User: The target is a bacterial plasmid maintenance system killer protein. Its site is a mostly helical surface with adjoining loops, and the binder is a nanobody.

Target: MIRSFNCKETQKIFNRLFSKKLPQDIQMKARQKLLLADAAADITDLRIPPGNRLEELKDDRKGQHSIRINAQWRICFTREYGNPYDVEITDYH

Starting binder: ELQLVESGGGLVQAGGSLTVSCAASGRTVSGSPMAWSRQAPGKERELVAGILTSRRIVYADTVKGRFTISRDNAKNTLYLQMNSLKPEDTAMYYCAALLPGVDNPGKYESYWGQGTQVTVSG

Modelled complex:
Amino acid sequence: MIRSFNCKETQKIFNRLFSKKLPQDIQMKARQKLLLADAAADITDLRIPPGNRLEELKDDRKGQHSIRINAQWRICFTREYGNPYDVEITDYH
Amino acid sequence: ELQLVESGGGLVQAGGSLTVSCAASGRTVSGSPMAWSRQAPGKERELVAGILTSRRIVYADTVKGRFTISRDNAKNTLYLQMNSLKPEDTAMYYCAALLPGVDNPGKYESYWGQGTQVTVSG
């Protein structure tokens, strides 16, 4: 289950609150992806459905994973002891 | 090779119930992540419900409390029981599964079925 968020807007969306700071048209899909990340027992769970495009990030985000919301937005997080940490909706082109 | 075939779709009146099935053949799907997704005309395919590796279940907010996902491992079949159907539930319903690759078991492969149409009138 998600243990921490790296931004307040991501936490709001996870808790069924609207964010005025993030695009309105991504928030429902973003929350759906956050629920999936919260429920996943194994990182491979995040490969279903296939459109998630699960990947390990490199360079300055090394050690993080991401799943895709759309072409512009992703959810990034680290994973320790089977739990997501520092969960963040990120503009990652 | 794994094949997924959905069935059980049809026309149903609002407030009614329907069960769709996804029969898997060629490989065993027990223990594998599986999901139902749906696509209405002019819209993107969206997750409806999923069974994850821990057997944890996830529902989309729009169907929670009305739909129930389940799997019968003896029949190698995934189900979606849909109750209190609404016209907004009208869509093509697709089954998906994630399994280890046959030639490369360290690499997971995703599979989709062809879909079954659910139409809710009224």
């Amino acid at each position: 289950m998600i243990r921490s968020f790296n931004c307040k807007e991501t936490q709001k969306i996870f808790n069924r609150l609207f964010s005025k700071k993030l695009p309105q048209d991504i928030q429902m899909k973003a929350r759906q992806k956050l629920l999936l990340a919260d429920a996943a027992a194994d990182i491979t769970d995040l490969r279903i459905p296939p459109g998630n495009r699960l990947e390990e990030l490199k360079d300055d985000r090394k050690g993080q994973h991401s799943i895709r919301i759309n072409a512009q937005w992703r959810i990034c997080f680290t994973r320790e002891y089977g739990n997501p940490y520092d969960v963040e909706i990120t503009d990652y082109h | 090779e794994l094949q997924l075939v959905e069935s059980g779709g049809g026309l149903v009146q609002a407030g009614g119930s329907l069960t769709v099935s996804c029969a898997a053949s060629g490989r065993t799907v027990s223990g594998s992540p599986m999901a139902w997704s749906r696509q209405a005309p002019g819209k993107e395919r969206e997750l409806v419900a999923g069974i994850l590796t821990s057997r944890r279940i996830v529902y989309a907010d729009t169907v929670k409390g009305r739909f129930t996902i389940s799997r019968d491992n003896a029949k190698n079949t995934l189900y979606l029981q849909m109750n209190s159907l609404k016209p907004e539930d009208t869509a093509m319903y697709y089954c998906a599964a994630l399994l280890p690759g046959v030639d490369n078991p360290g690499k997971y492969e995703s599979y989709w079925g062809q879909g079954t149409q659910v139409t809710v009138s009224g």

How should I read the trials?

Model: Structures and effects on binding alike are a model's informed guesses, not measurements. Each trial is compared with the template, the best design so far. Numbering runs sequentially along each chain, without an antibody scheme.

User: In CDR2, R56 hydrogen-bonds to the backbone of target A39; in CDR3, A96 grazes target I48. Do R56→D and A96→S strengthen binding?

Model: No, predicted binding about matches the template, which stays. D56 loses the hydrogen bond, while S96 rests on target P50. The effects may be small or may cancel.

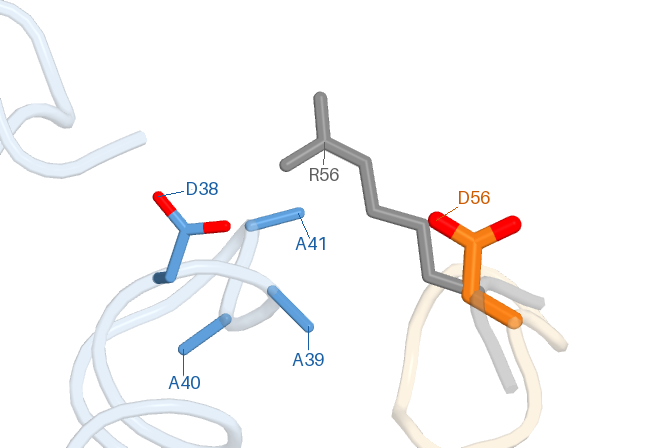
R56→D near target A39 and A40, with the old side chain gray, the new one orange and target residues blue. Throughout, dashed lines are the polar contacts of just the one model drawn; a bond that most other predictions lack is treated as absent in the text.

User: I57 in CDR2 has no lasting target contact, and S110 in CDR3 lies against target P50. Are I57→T and S110→G likely to hurt?

Model: No, they are predicted to help greatly, and this becomes the template. T57 also makes no lasting contact, and G110 only brushes P50. The contacts don't explain the gain or single out either replacement.

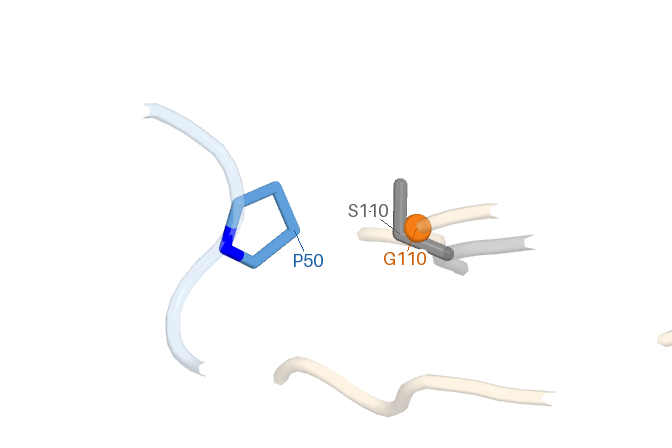
S110→G beside target P50.

User: A35 in CDR1 touches target I48, and A96 now meets target P50. Would A35→V with A96→Y hurt the binder's grip?

Model: No, modelled binding holds steady, and the template stays. Both new residues touch I48 and Y96 keeps P50, but framework W112 loses target P49, perhaps offsetting the added packing.

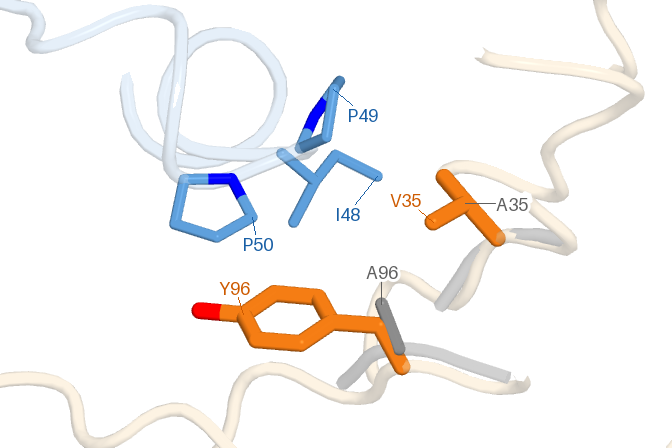
A35→V and A96→Y near target I48, P49 and P50.

User: With A96 against target P50 and G110 just reaching it, would A96→F plus G110→E make a stronger or weaker candidate?

Model: Far weaker, by prediction. F96 meets target I48 and P50, and E110 forms a salt bridge with target R47, but binder A35, D61 and W112 lose contacts. The added bulk may unseat the binder.

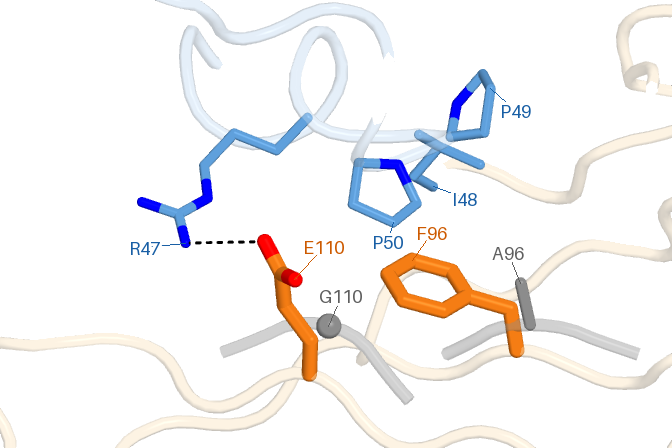
A96→F and G110→E near target R47, I48 and P50.

User: A35 leans on target I48, and R56 bonds to target A39's backbone. With A35→M and R56→V, would the complex be more or less stable?

Model: Much less stable in the model, with no reliable placement of the binder. Methionine may crowd I48, though valine's share is unknown.

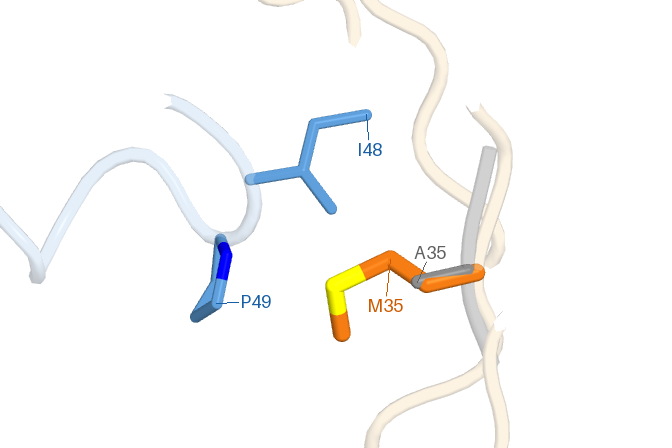
A35→M near target I48 and P49.

User: P33 in CDR1 touches target I48, and L52 in CDR2 nestles against target L36, A39 and D45. Do P33→I and L52→N help or hurt?

Model: They hurt the prediction badly, leaving the binding geometry uncertain. Polar asparagine may suit that largely nonpolar patch poorly, and losing proline may loosen CDR1.

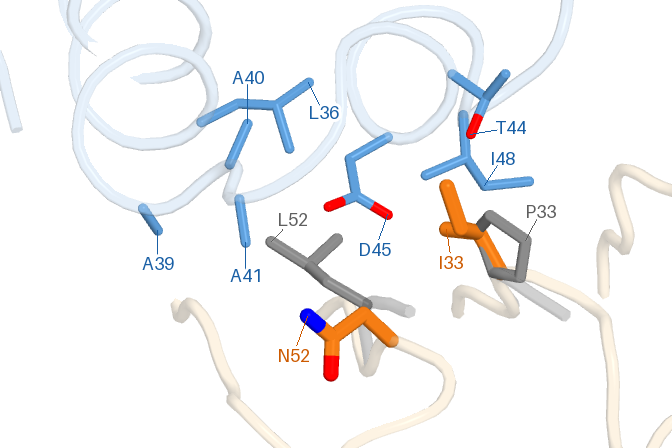
P33→I and L52→N, laid onto the template's pose, near target L36, A39, D45 and I48.

User: A35 contacts target I48, while L98 in CDR3 contacts target T44 and R47. Do A35→D and L98→F bring stronger binding?

Model: No, predicted binding weakens sharply, and no dependable pose emerges. Burying a charge against I48 is probably costly, and phenylalanine may be too large.

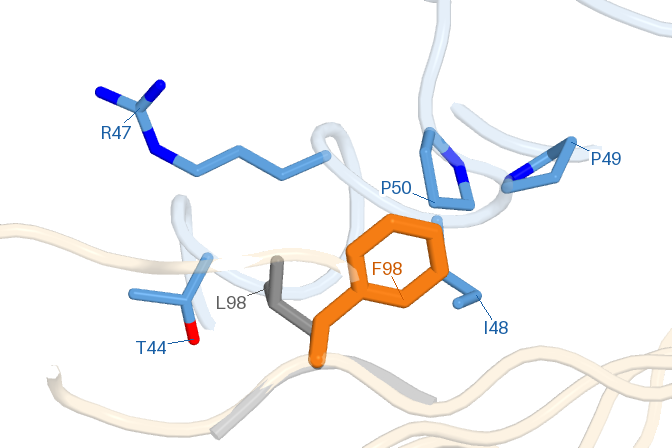
L98→F, laid onto the template's pose, near target T44, R47 and I48.

User: Is L98→H alone, at that spot against target T44 and R47, likely to hurt the interaction?

Model: Yes, a large loss is predicted. H98 keeps R47 but leaves T44, while binder D61 and A96 lose packing against target R31 and P50, respectively. A rigid, polar ring seems to fit poorly here.

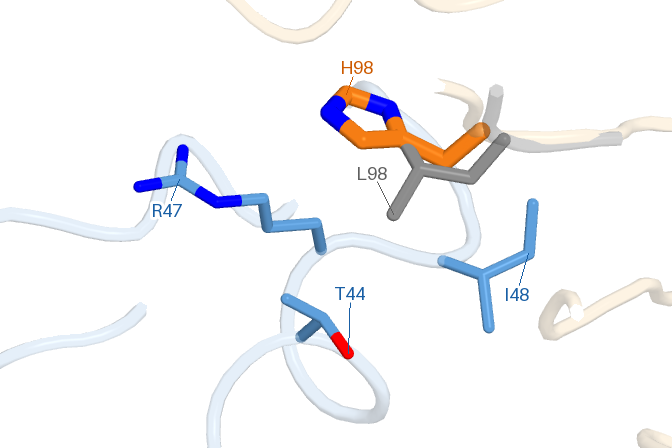
L98→H beside target T44, R47 and I48.

User: Would L98→V, replacing the same leucine against target T44 and R47, hurt the grip?

Model: No, it improves the modelled grip and joins the template. V98 touches target R47 and I48; binder P33 gains target D45, and binder Y108 gains R47. Those last two contacts also appear with histidine, so valine's compact, nonpolar shape is the likelier reason.

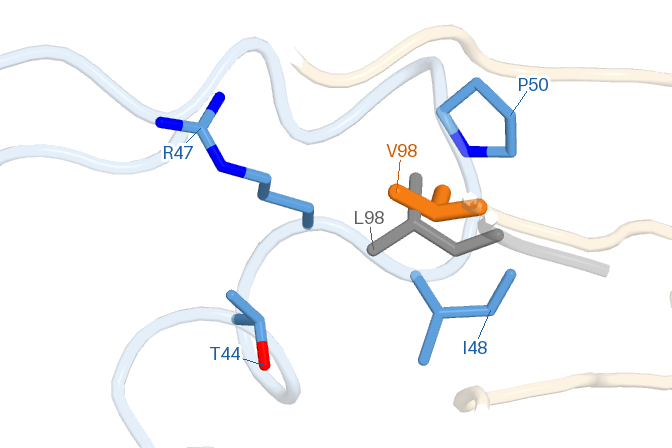
L98→V beside target T44, R47 and I48.

User: G101 in CDR3 has no consistent target contact. Would G101→R be a stronger or weaker candidate?

Model: Neither; the predictions look equivalent, so the template stays. Arginine finds no steady partner either, suggesting this position lies outside the interface.

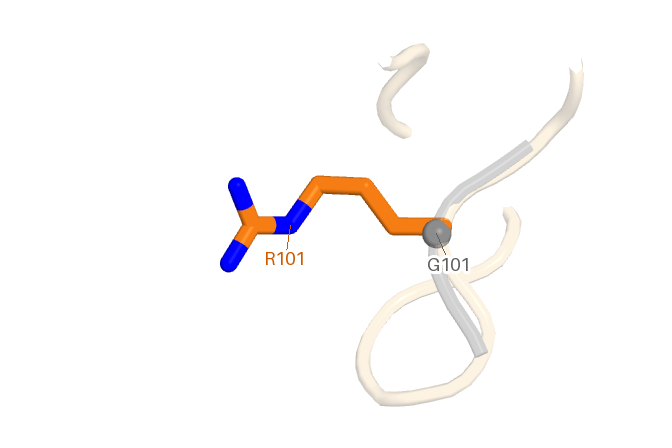
G101→R, with no target residue close enough to draw.

User: V58 in CDR2 rests on target L36. With V58→M, would the complex be more or less stable?

Model: About equally stable, as computed, so valine stays. Methionine also reaches target L35, and framework E46 gains a hydrogen bond to target Q32, but these additions apparently contribute little.

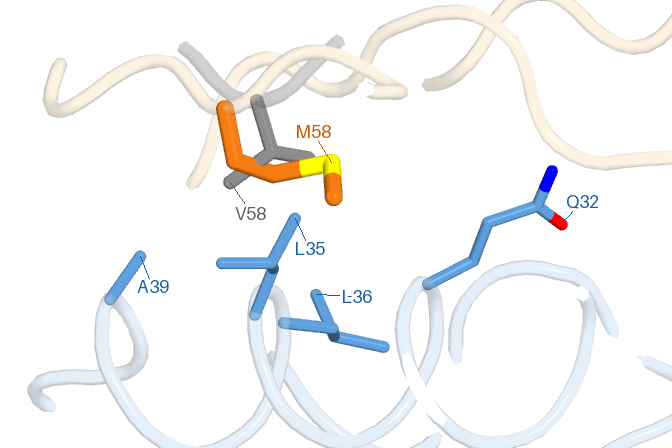
V58→M near target Q32, L35 and L36.

User: S54 in CDR2 grazes target A41, and Y108 in CDR3 lies against target T44 and R47. Do S54→R and Y108→I help or hurt?

Model: They help predicted binding, and both enter the template. R54 settles against A41, and I108 keeps R47. Binder R56 gains A41 and a hydrogen bond to target A40's backbone, while framework L47 meets target Q32. CDR2 may now hold the target loop more snugly.

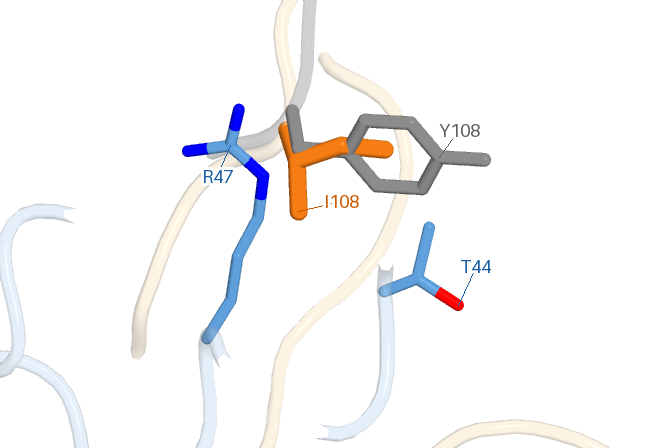
Y108→I beside target T44 and R47.

User: L52 sits among target L36, A39 and D45, and V98 touches target R47. Do L52→R and V98→L strengthen binding?

Model: No, expected binding falls steeply, and the binder cannot be placed reliably. Leucine is already the less favored residue at 98, and a long, charged arginine may not fit at 52, even near D45.

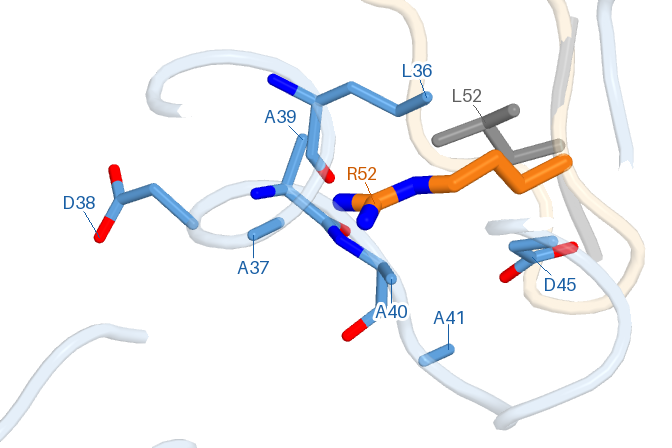
L52→R, laid onto the template's pose, near target L36, A39 and D45.

User: R54 lies against target A41. Is restoring serine, R54→S, likely to hurt?

Model: Yes, it is predicted to hurt, so R54 stays. Serine hardly reaches A41, the recent gains at binder R56 and L47 vanish, and binder K64 sits near the likewise positive target R16. This isolates a contribution from R54, probably through how it seats CDR2.

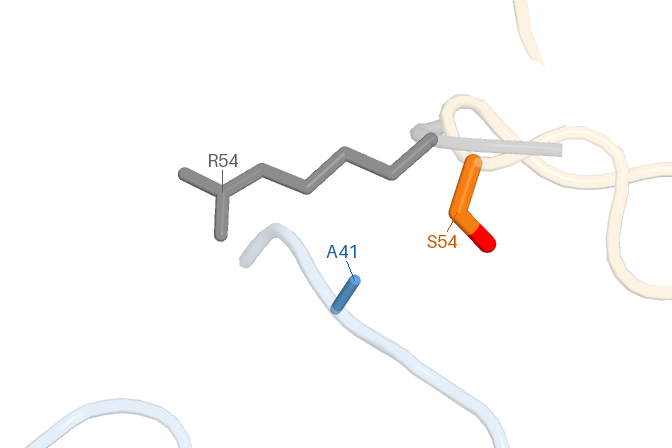
R54→S beside target A41.

User: P33 touches target D45 and I48, while T53 in CDR2 hydrogen-bonds to D45 through both backbone and side chain. Would P33→L with T53→L be stronger or weaker?

Model: Much weaker, the prediction suggests. L33 keeps both neighbors, and L53 keeps the backbone bond and reaches target D42, but it has no hydroxyl for D45. Binder L47, R54 and R56 also lose contacts. The missing hydroxyl is a plausible cause, though not isolated.

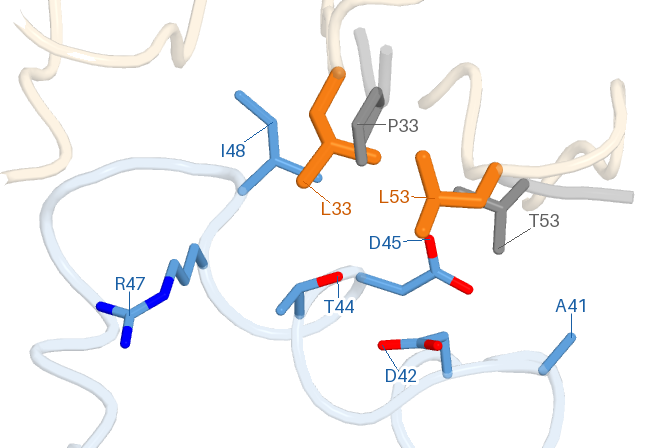
P33→L and T53→L near target D42, D45 and I48.

User: L52 contacts target L36, A39 and D45, and Y59 in CDR2 skims target Q32 and L35. Do L52→N and Y59→G give a stronger or weaker candidate?

Model: Far weaker, as modelled. N52 hydrogen-bonds to D45 but leaves L36 and A39, G59 makes no stable contact, and binder T53 loses its backbone bond to D45. The new bond probably cannot repay the lost packing, though glycine may also destabilize the binder.

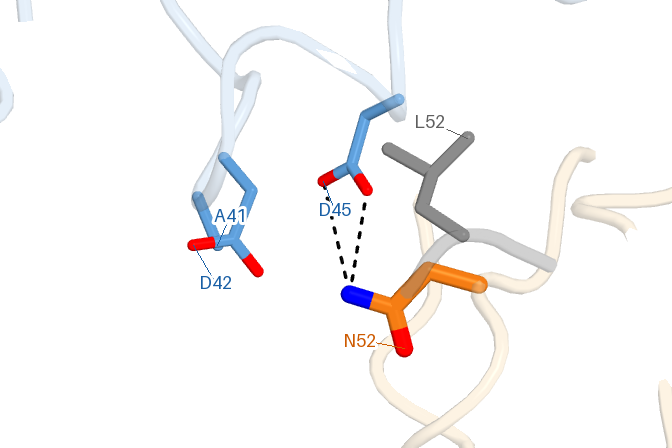
L52→N near target A41, D42 and D45, with the old binder laid onto the new pose.

User: Which design ranks highest overall?

Model: The one carrying S54→R, I57→T, L98→V, Y108→I and S110→G. It is predicted to bind far better than the start, with a confidently modelled interface.

Final binder: ELQLVESGGGLVQAGGSLTVSCAASGRTVSGSPMAWSRQAPGKERELVAGILTRRRTVYADTVKGRFTISRDNAKNTLYLQMNSLKPEDTAMYYCAAVLPGVDNPGKIEGYWGQGTQVTVSG

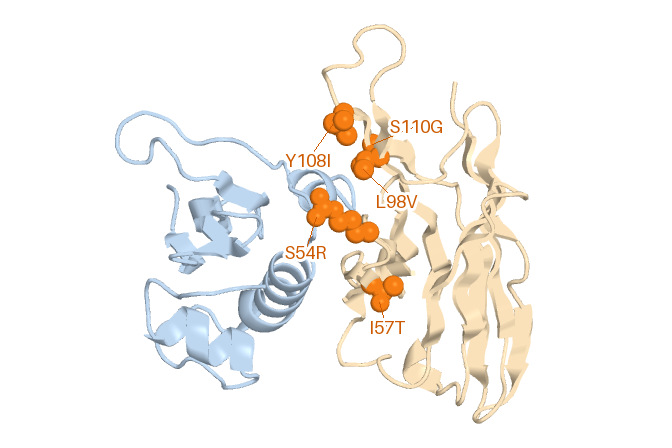
The final complex, with the target pale blue, the binder pale orange and side chains differing from the start as orange spheres.

User: What does this target want from a binder?

Model: The predictions favor a CDR2 with nonpolar L52 against target L36 and A39, T53 hydrogen-bonding to target D45, and R54 against target A41. They favor compact P33 and A35 beside target I48, and branched, nonpolar V98 and I108 along target R47. Binder A96 and W112 cover target P50, while framework E44 pairs with target K29, and D61 with target R16 and R31. T57 and G110 are favored as a pair.

The predictions disfavor histidine at binder position 98. From paired replacements, and so less certainly, they also disfavor polar or charged residues at 52, leucine at 53, methionine or aspartate at 35, and added bulk at 96 and 110 together.